User: An exposed phenylalanine sits among glutamates on one helix of this target, a putative anti-sigma regulatory factor and serine/threonine protein kinase from Solibacteraceae. The binder is a 93-residue minibinder.

Target sequence: MNGEGVVWHNQAIPYKADFSLNGNLSELERLSAEISRFCRENSLDEEAEFQLNLVLEELFVNTMRHGGCEGAQNSTRVRLRSEADGVEVVFADRGVPFDPTSVPAANVAAPLEERRAGGLGIHLVREIMRDLQYRRAGEWNQISMKRPHGPREL

Starting binder: MSEEKKKEILKEKEKIADEIMKLFKKNIDDAIKYVDEQIEKAEKEIESASGEEKENLILFLRELKFIKKFLQINSDEDFLELLANDILAKPPQ

A model of the two together, with the target as the first chain:
């Protein structure tokens, strides 16, 4: 991979969002605002904005409920980039190691309350996003994924 | 937050989920109205809540707002079914 590590410095263009969140629920308002701004600046439609909010909120809430990030400063970093084939997303957190790609498919026979216990469910993330890759880099969990453009965006 | 209050919140979530599933199958506009009523109720409860109780209500309010937005964006039946399988899901049959 020649130079892809350098790409984000001069090829943060076009259309990169890159922000950090603290480990508290009030940061959800900031997350939503950053996503809204990103979608507006990249001409993404209402469905794309909804799906990005759904995915990123689920991942963020999990850092507090299960990851040990509650109260931590700058415990989450989110990067977004719109490309020709979709939106690339990198979500990183300083929580305990947790690989969302290893979570079993949702047990649809389970009571509704069990399916909602972890927010909207990590399996929704896996149904919306493609190319999910997890790695632990130092103290960071890093999840990279892509939201393909919808049929109407083609 | 008291154990009694936590149990009340869980029961209320279960009732709301059941009603949304019923209304979703019949008339999506009625589902949206019902969710709006629950949002208003949660917002009022948050005004007088504190500590852990308030945090639980804030998360519940956000779940309601996601459900409302989902119902409002419903121009794609395949996407609706995908989200319903994750949030409201029982499999077909």
């Amino acid at each position: 991979m020649n130079g892809e590590g350098v790409v984000w410095h001069n090829q943060a263009i076009p259309y990169k969002a890159d922000f950090s969140l603290n480990g508290n629920l009030s940061e959800l308002e900031r997350l939503s605002a950053e996503i809204s701004r990103f979608c507006r600046e990249n001409s993404l439609d209402e469905e794309a904005e909804f799906q990005l909010n759904l995915v990123l909120e689920e991942l963020f809430v999990n850092t507090m409920r299960h990851g040990g990030c509650e109260g931590a400063q700058n415990s989450t970093r989110v990067r977004l980039r719109s490309e020709a084939d979709g939106v690339e997303v990198v979500f990183a957190d300083r929580g305990v190691p947790f690989d969302p790609t290893s979570v079993p498919a949702a047990n649809v026979a389970a009571p509704l309350e069990e399916r909602r216990a972890g927010g909207l469910g990590i399996h929704l993330v896996r149904e919306i996003m493609r190319d999910l890759q997890y790695r632990r880099a130092g103290e960071w969990n890093q999840i990279s994924m892509k939201r393909p453009h919808g049929p109407r965006e083609l | 937050m008291s154990e009694e209050k936590k149990k009340e919140i869980l029961k209320e979530k279960e009732k709301i989920a059941d009603e949304i599933m019923k209304l979703f199958k019949k008339n999506i506009d009625d589902a949206i109205k019902y969710v709006d009523e629950q949002i208003e109720k949660a917002e009022k409860e948050i005004e007088s809540a504190s500590g852990e109780e308030k945090e639980n209500l804030i998360l519940f309010l956000r779940e309601l707002k996601f459900i409302k937005k989902f119902l409002q964006i419903n121009s794609d039946e395949d996407f609706l079914e995908l989200l319903a399988n994750d949030i409201l899901a029982k499999p077909p049959q």

How should I read the results of mutating this binder?

Advisor: The structures and every effect on binding come from computation, not experiment. Each trial is compared with the parent sequence, the best design up to that point.

User: The first trial changes L to R at position 59 and F to N at 66, both in binder helix 3. L59 rests on target L25, and F66 on target F50, N53, L54 and E57. Explain what this does to binding.

Advisor: It greatly impairs predicted binding, and the variant has no reliable pose. Polar side chains probably cover these hydrophobic patches poorly, though either mutation could be responsible.

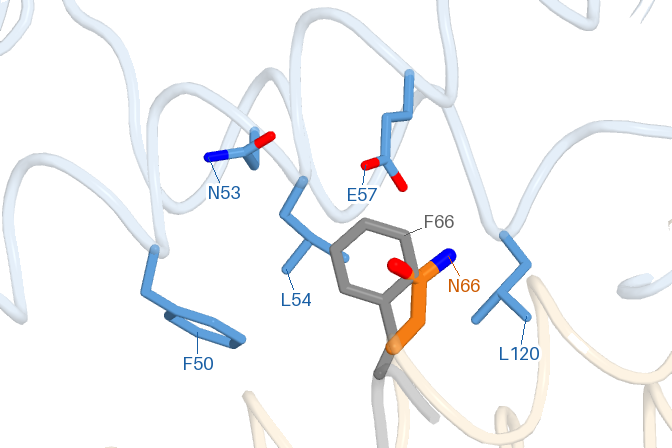
F to N at binder position 66 beside target F50, N53, L54 and E57, with the old side chain gray, the new one orange and target residues blue. Here and below, any dashes link polar atoms that lie close in one sampled model; the text follows the consensus of the predictions, so the two can differ.

User: Next come E to P at 14 and R to A at 62. E14 grazes target R116. R62 lies against target L28, hydrogen-bonds to S32 and forms a salt bridge with E57. Does this sacrifice binding strength?

Advisor: Yes, predicted strength falls sharply, and no dependable pose emerges. Alanine cannot supply arginine's reach or charge, and proline may also disrupt helix 1.

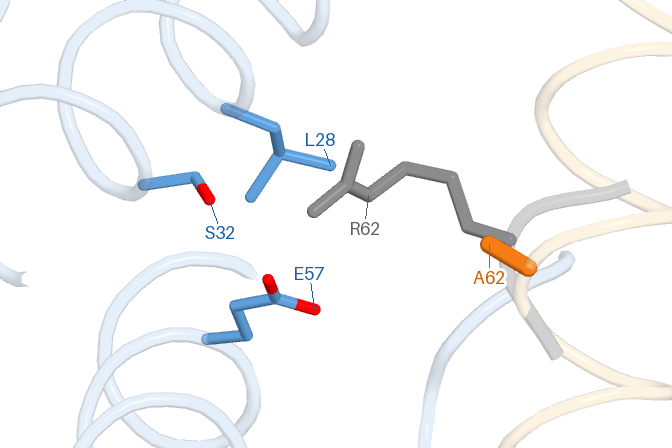
R to A at position 62, with target L28, S32 and E57.

User: Now A to G at 17, which has no lasting target contact, and F to Y at 70, which leans on target F50. Keep or toss?

Advisor: Keep; predicted binding improves, making this the parent sequence. Y70 still meets F50, G17 stays clear of the target, and binder L83 shifts from target L124 to L54. Tyrosine preserves the aromatic contact, but neither mutation can be credited alone.

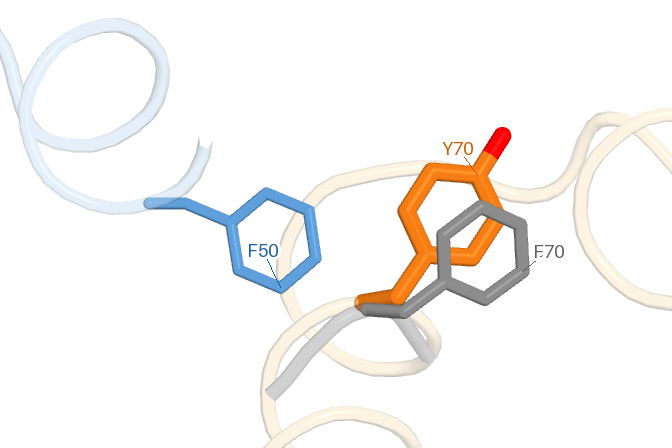
F to Y at position 70, with target F50.

User: Take L to Q at 10, which brushes target E113, with R to A at 62, again replacing the partner of target L28, S32 and E57. Evaluate the effect on affinity.

Advisor: Predicted affinity drops steeply, and the placement becomes uncertain. Both trials removing R62 fare alike, which points to the arginine, although each has a second mutation.

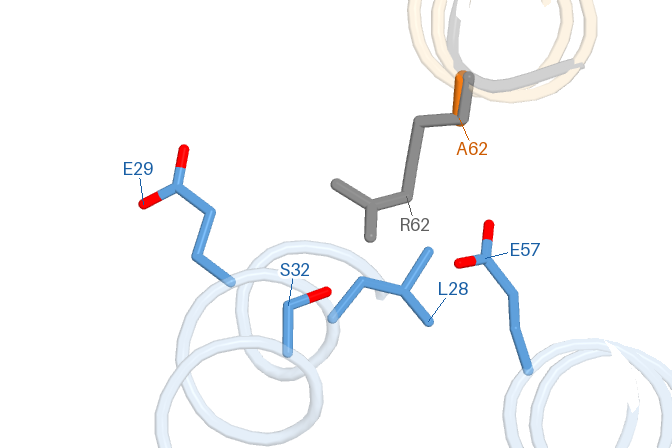
R to A at position 62, laid onto the earlier pose, with target L28, E29, S32 and E57.

User: This trial has Y to T at 70, L to M at 82, I to Q at 87 and A to R at 89. Y70 contacts target F50 and L82 target L124, while I87 and A89 skim target L54 and R116. Is it worse than the parent sequence?

Advisor: Yes, it is predicted to be much worse, with no trustworthy pose. Losing an aromatic ring and making helix 4 more polar could both weaken hydrophobic packing.

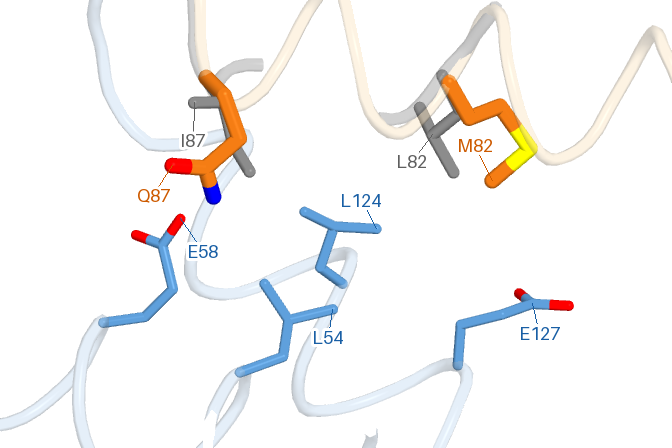
L to M at 82 and I to Q at 87, laid onto the earlier pose, with target L54, E58, L124 and E127.

User: Explain the effect of D to A at 86 and A to L at 89. D86 lies on target L120 and L124, close to E58, and A89 just reaches target R116.

Advisor: They enhance predicted binding and are carried forward. A86 retains both leucine contacts, L89 grazes target R115, and binder I73 gains target E47. Removing a negative charge from beside a glutamate and two leucines plausibly helps, though L89 may contribute.

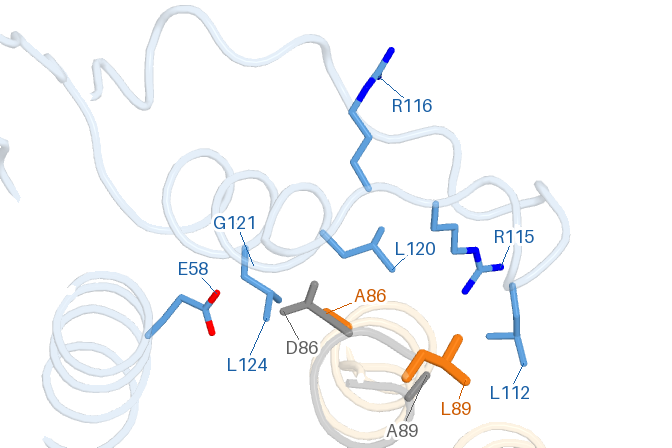
D to A at 86 and A to L at 89, with target E58, R115, R116, L120 and L124.

User: Consider F to I at 79 and L to I at 82. F79 covers target L124, E127 and I128, and L82 covers target H123, L124 and E127. Is strength sacrificed?

Advisor: Yes, heavily, in the prediction. I79 loses steady contact, I82 holds only L124, and binder R62 loses its hydrogen bond to target S32. Hydrophobicity alone seems insufficient: isoleucine branches near the backbone and probably cannot fill the same space.

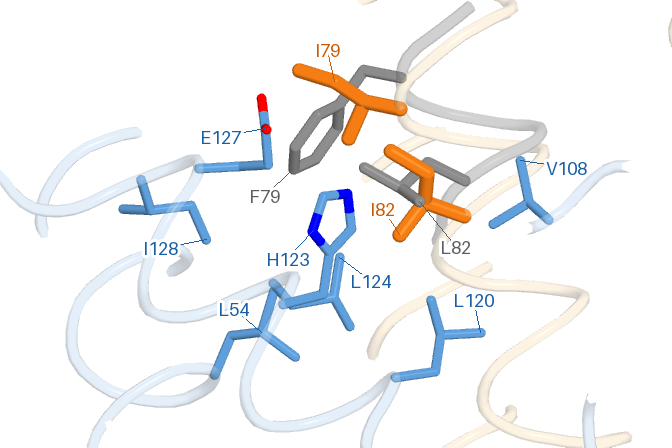
F to I at 79 and L to I at 82, with target H123, L124, E127 and I128.

User: Next, R to F at 62, the partner of target L28, S32 and E57, and P to A at 91, a loop residue lightly touching target R65 and A117. Keep or toss?

Advisor: Toss; predicted binding worsens greatly. F62 still lies against L28 and E57 but makes neither polar bond, and A91 loses contact. Binder L83 gains target F50, while K69 loses its salt bridge to target E46. Together with the alanine variants, this suggests that position 62 needs arginine's polar tip as well as its bulk.

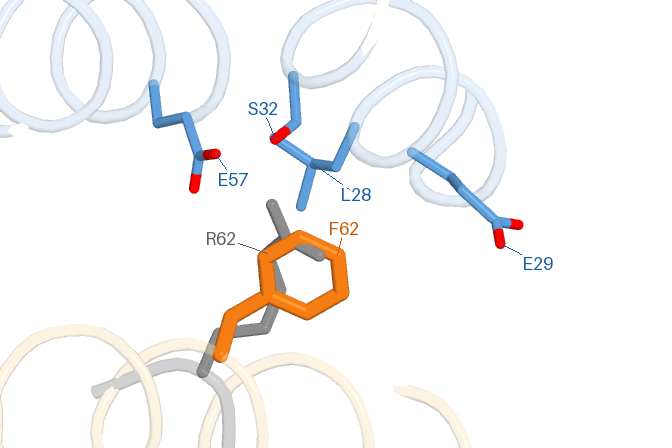
R to F at position 62, with target L28, E29, S32 and E57.

User: Evaluate E to K at 81, which has no stable target contact, with K to R at 90, a loop residue paired with target E58.

Advisor: Predicted affinity increases, and both join the parent sequence. R90 keeps the salt bridge and adds packing against target R65 despite their like charges. Arginine's broad, flat tip may help, though K81, still out of contact, could act through overall charge.

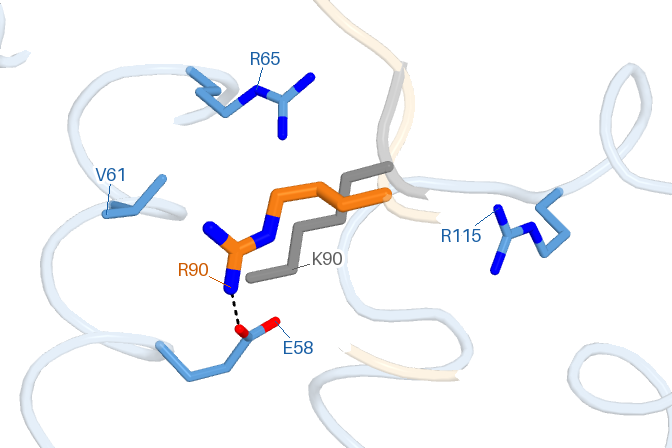
K to R at position 90, with target E58, V61, R65 and R115.

User: Now D to S at 76, in a loop without steady target contact, and N to M at 85, which skims target R115 and L120. Is this variant worse?

Advisor: Yes, its predicted binding is worse. S76 makes no lasting contact, and M85 only brushes target L112 and L120. The contacts offer no clear explanation.

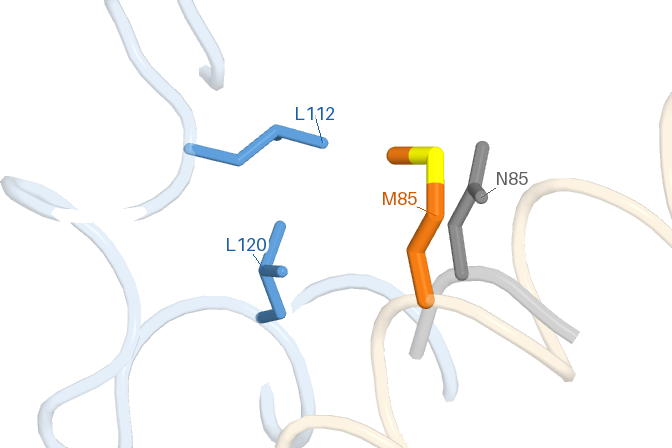
N to M at position 85, with target L112 and L120.

User: Explain the effect of L to F at 10, E to K at 14, L to P at 59 and N to D at 85. Here L10 and E14 have no steady contacts, L59 rests on target L25 and V61, and N85 skims target R115 and L120.

Advisor: They severely impair predicted binding, and the pose moves. F10 reaches target L112, but P59 loses both partners and D85 only grazes L120. The binder also loses its hydrogen bond to target S32, salt bridge to E46 and packing on R65. Proline is the likeliest cause, since it can distort helix 3.

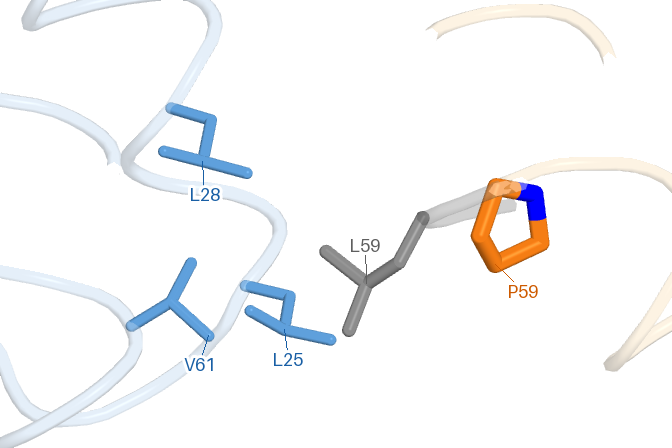
L to P at position 59, with target L25, L28 and V61.

User: Pair D to Q at 18, which lacks steady target contact, with N to M at 85, again at the edge of target R115 and L120. Does that sacrifice strength?

Advisor: No, predicted strength is about the same, and the parent sequence stays. M85 settles against R115, while Q18 remains out of contact. Methionine seems tolerable here, casting suspicion on the earlier serine at 76.

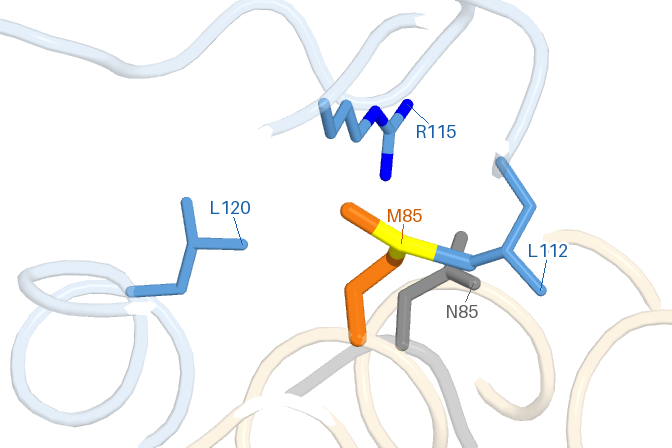
N to M at position 85, with target L112, R115 and L120.

User: This trial combines E to D at 55, F to Y at 66, L to F at 82 and A to D at 86. On the target, E55 touches L25 near E70; F66 touches F50, N53, L54 and E57; L82 touches H123, L124 and E127; and A86 touches L120 and L124. Keep or toss?

Advisor: Toss; predicted binding is far weaker. D55 keeps L25, Y66 adds hydrogen bonds to target E57 and the N53 backbone, and D86 forms a salt bridge with target R115. However, F82 retains only L124, D86 loses L124, binder F79 trades target E127 and I128 for F50, and R62 lets go of target S32. The new polar bonds apparently cannot offset disturbed helix 4 packing.

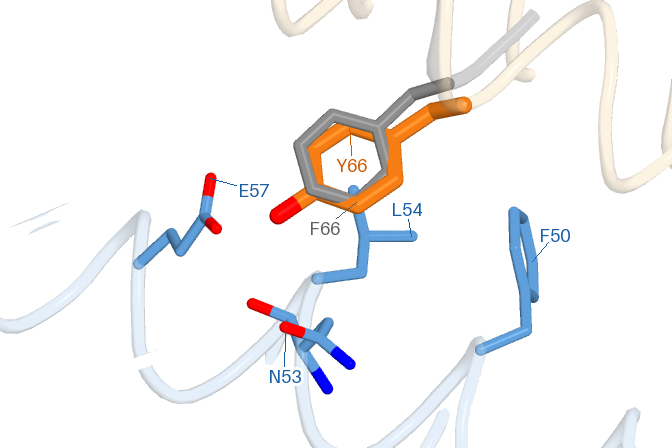
F to Y at position 66, with target F50, N53, L54 and E57.

User: Evaluate D to Q at 18, without a steady target partner, alongside E to D at 55, which touches target L25 near E70.

Advisor: There is no discernible effect on predicted affinity, so neither is retained. Q18 stays clear, and D55 keeps both the L25 contact and the like-charge neighbor. The shorter acid probably did little of the previous trial's damage.

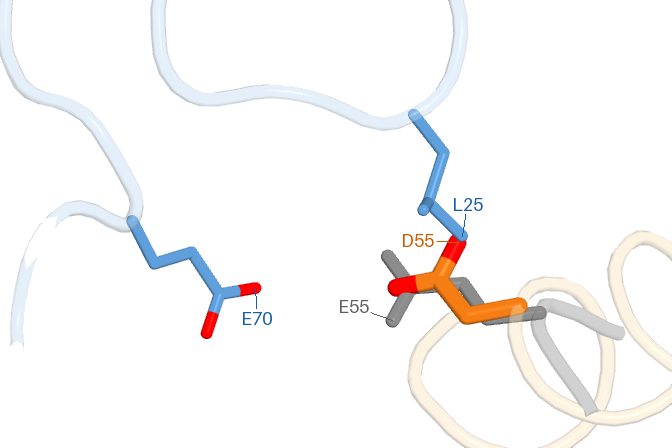
E to D at position 55, with target L25 and E70.

User: Now E to K at 43, N to D at 56, I to L at 73 and A to I at 84. Only I73 has steady contacts, with target E46, E47 and F50. Is this worse than the parent sequence?

Advisor: No, it is predicted to bind better, and all four carry forward. D56 forms a salt bridge with target R65, which loses its packing with binder R90 and its hydrogen bond to the P91 backbone. L73 keeps E46 and F50, while K43 and I84 make no steady contact. The new charge pair is a plausible contributor, but it is not isolated.

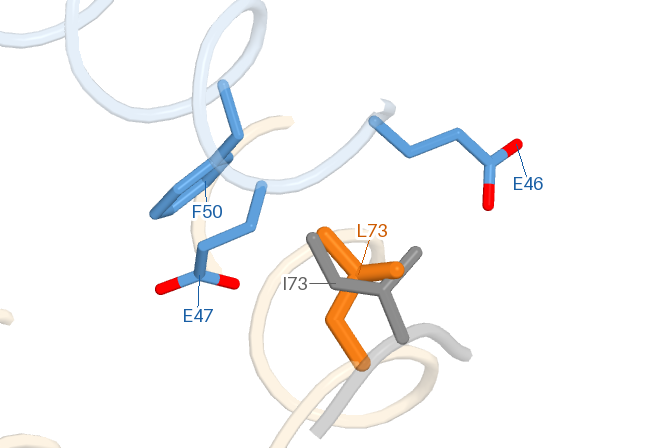
I to L at position 73, with target E46, E47 and F50.

User: Explain the effect of L to Q at 59, which rests on target L25 and V61, and A to W at 86, which rests on target L120 and L124.

Advisor: They strongly impair predicted binding and displace the binder. Q59 only grazes V61, and W86 meets target H123 instead of the leucines. Binder E55 leaves target L25, and the D56 salt bridge breaks. Tryptophan is probably too bulky, and glutamine, like arginine and proline, seems a poor substitute for L59.

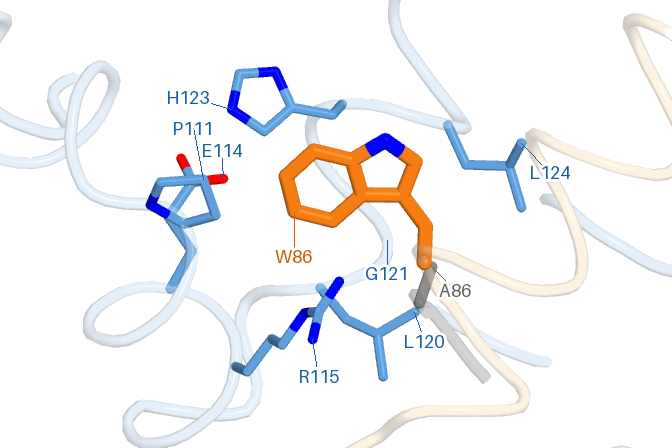
A to W at position 86, with target L120, G121, H123 and L124.

User: Take L to A at 57, which has no steady target contact, and N to G at 74, a loop residue hydrogen-bonded to target E47. Is strength sacrificed?

Advisor: No, predicted strength is roughly preserved, and the parent sequence stands. Neither new residue holds a target contact, so that hydrogen bond appears dispensable.

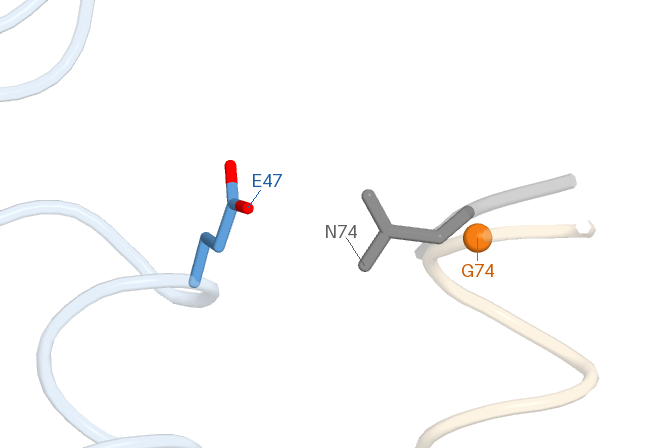
N to G at position 74, with target E47.

User: Which design is best overall, and what does this target want?

Advisor: The best is the variant that introduces K43, D56, L73 and I84, also carrying G17, Y70, K81, A86, L89 and R90. It is predicted to bind far better than the starting binder, with a confidently modelled interface.

Final binder: MSEEKKKEILKEKEKIGDEIMKLFKKNIDDAIKYVDEQIEKAKKEIESASGEEKEDLILFLRELKFIKKYLQLNSDEDFLKLLINAILLRPPQ

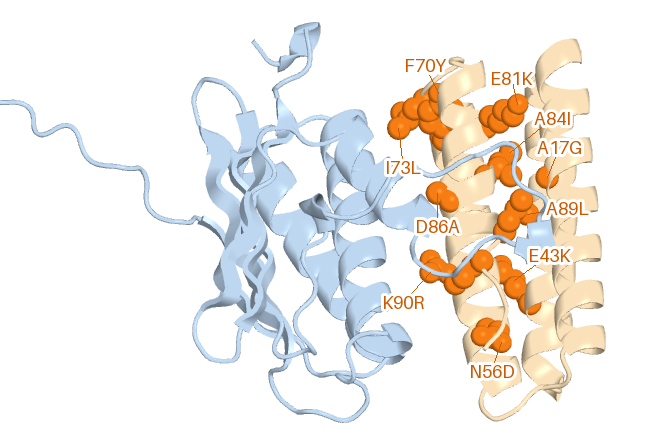
The final complex, with the target pale blue, the binder pale orange and side chains that differ from the start as orange spheres.

The predictions favor two helices with closely fitted hydrophobic faces. On binder helix 3, that means leucine at 59 against target L25 and V61, and aromatic rings at 66 and 70, plus leucine at 73, around target F50. On helix 4, F79, L82, L83 and a small, uncharged residue at 86 cover the patch around target L124.

They also favor matched charges around that core: binder R62 with target E57 and S32, K69 with target E46, R90 with target E58, and D56 with target R65. Binder positions 55, 74 and 85 appear more forgiving.

Because the mutations come in groups, individual effects remain inferences. Still, the predictions argue against replacing R62, putting proline in a helix, making the hydrophobic contacts polar, reshaping positions 79 and 82, or placing an acid or a bulky ring at 86.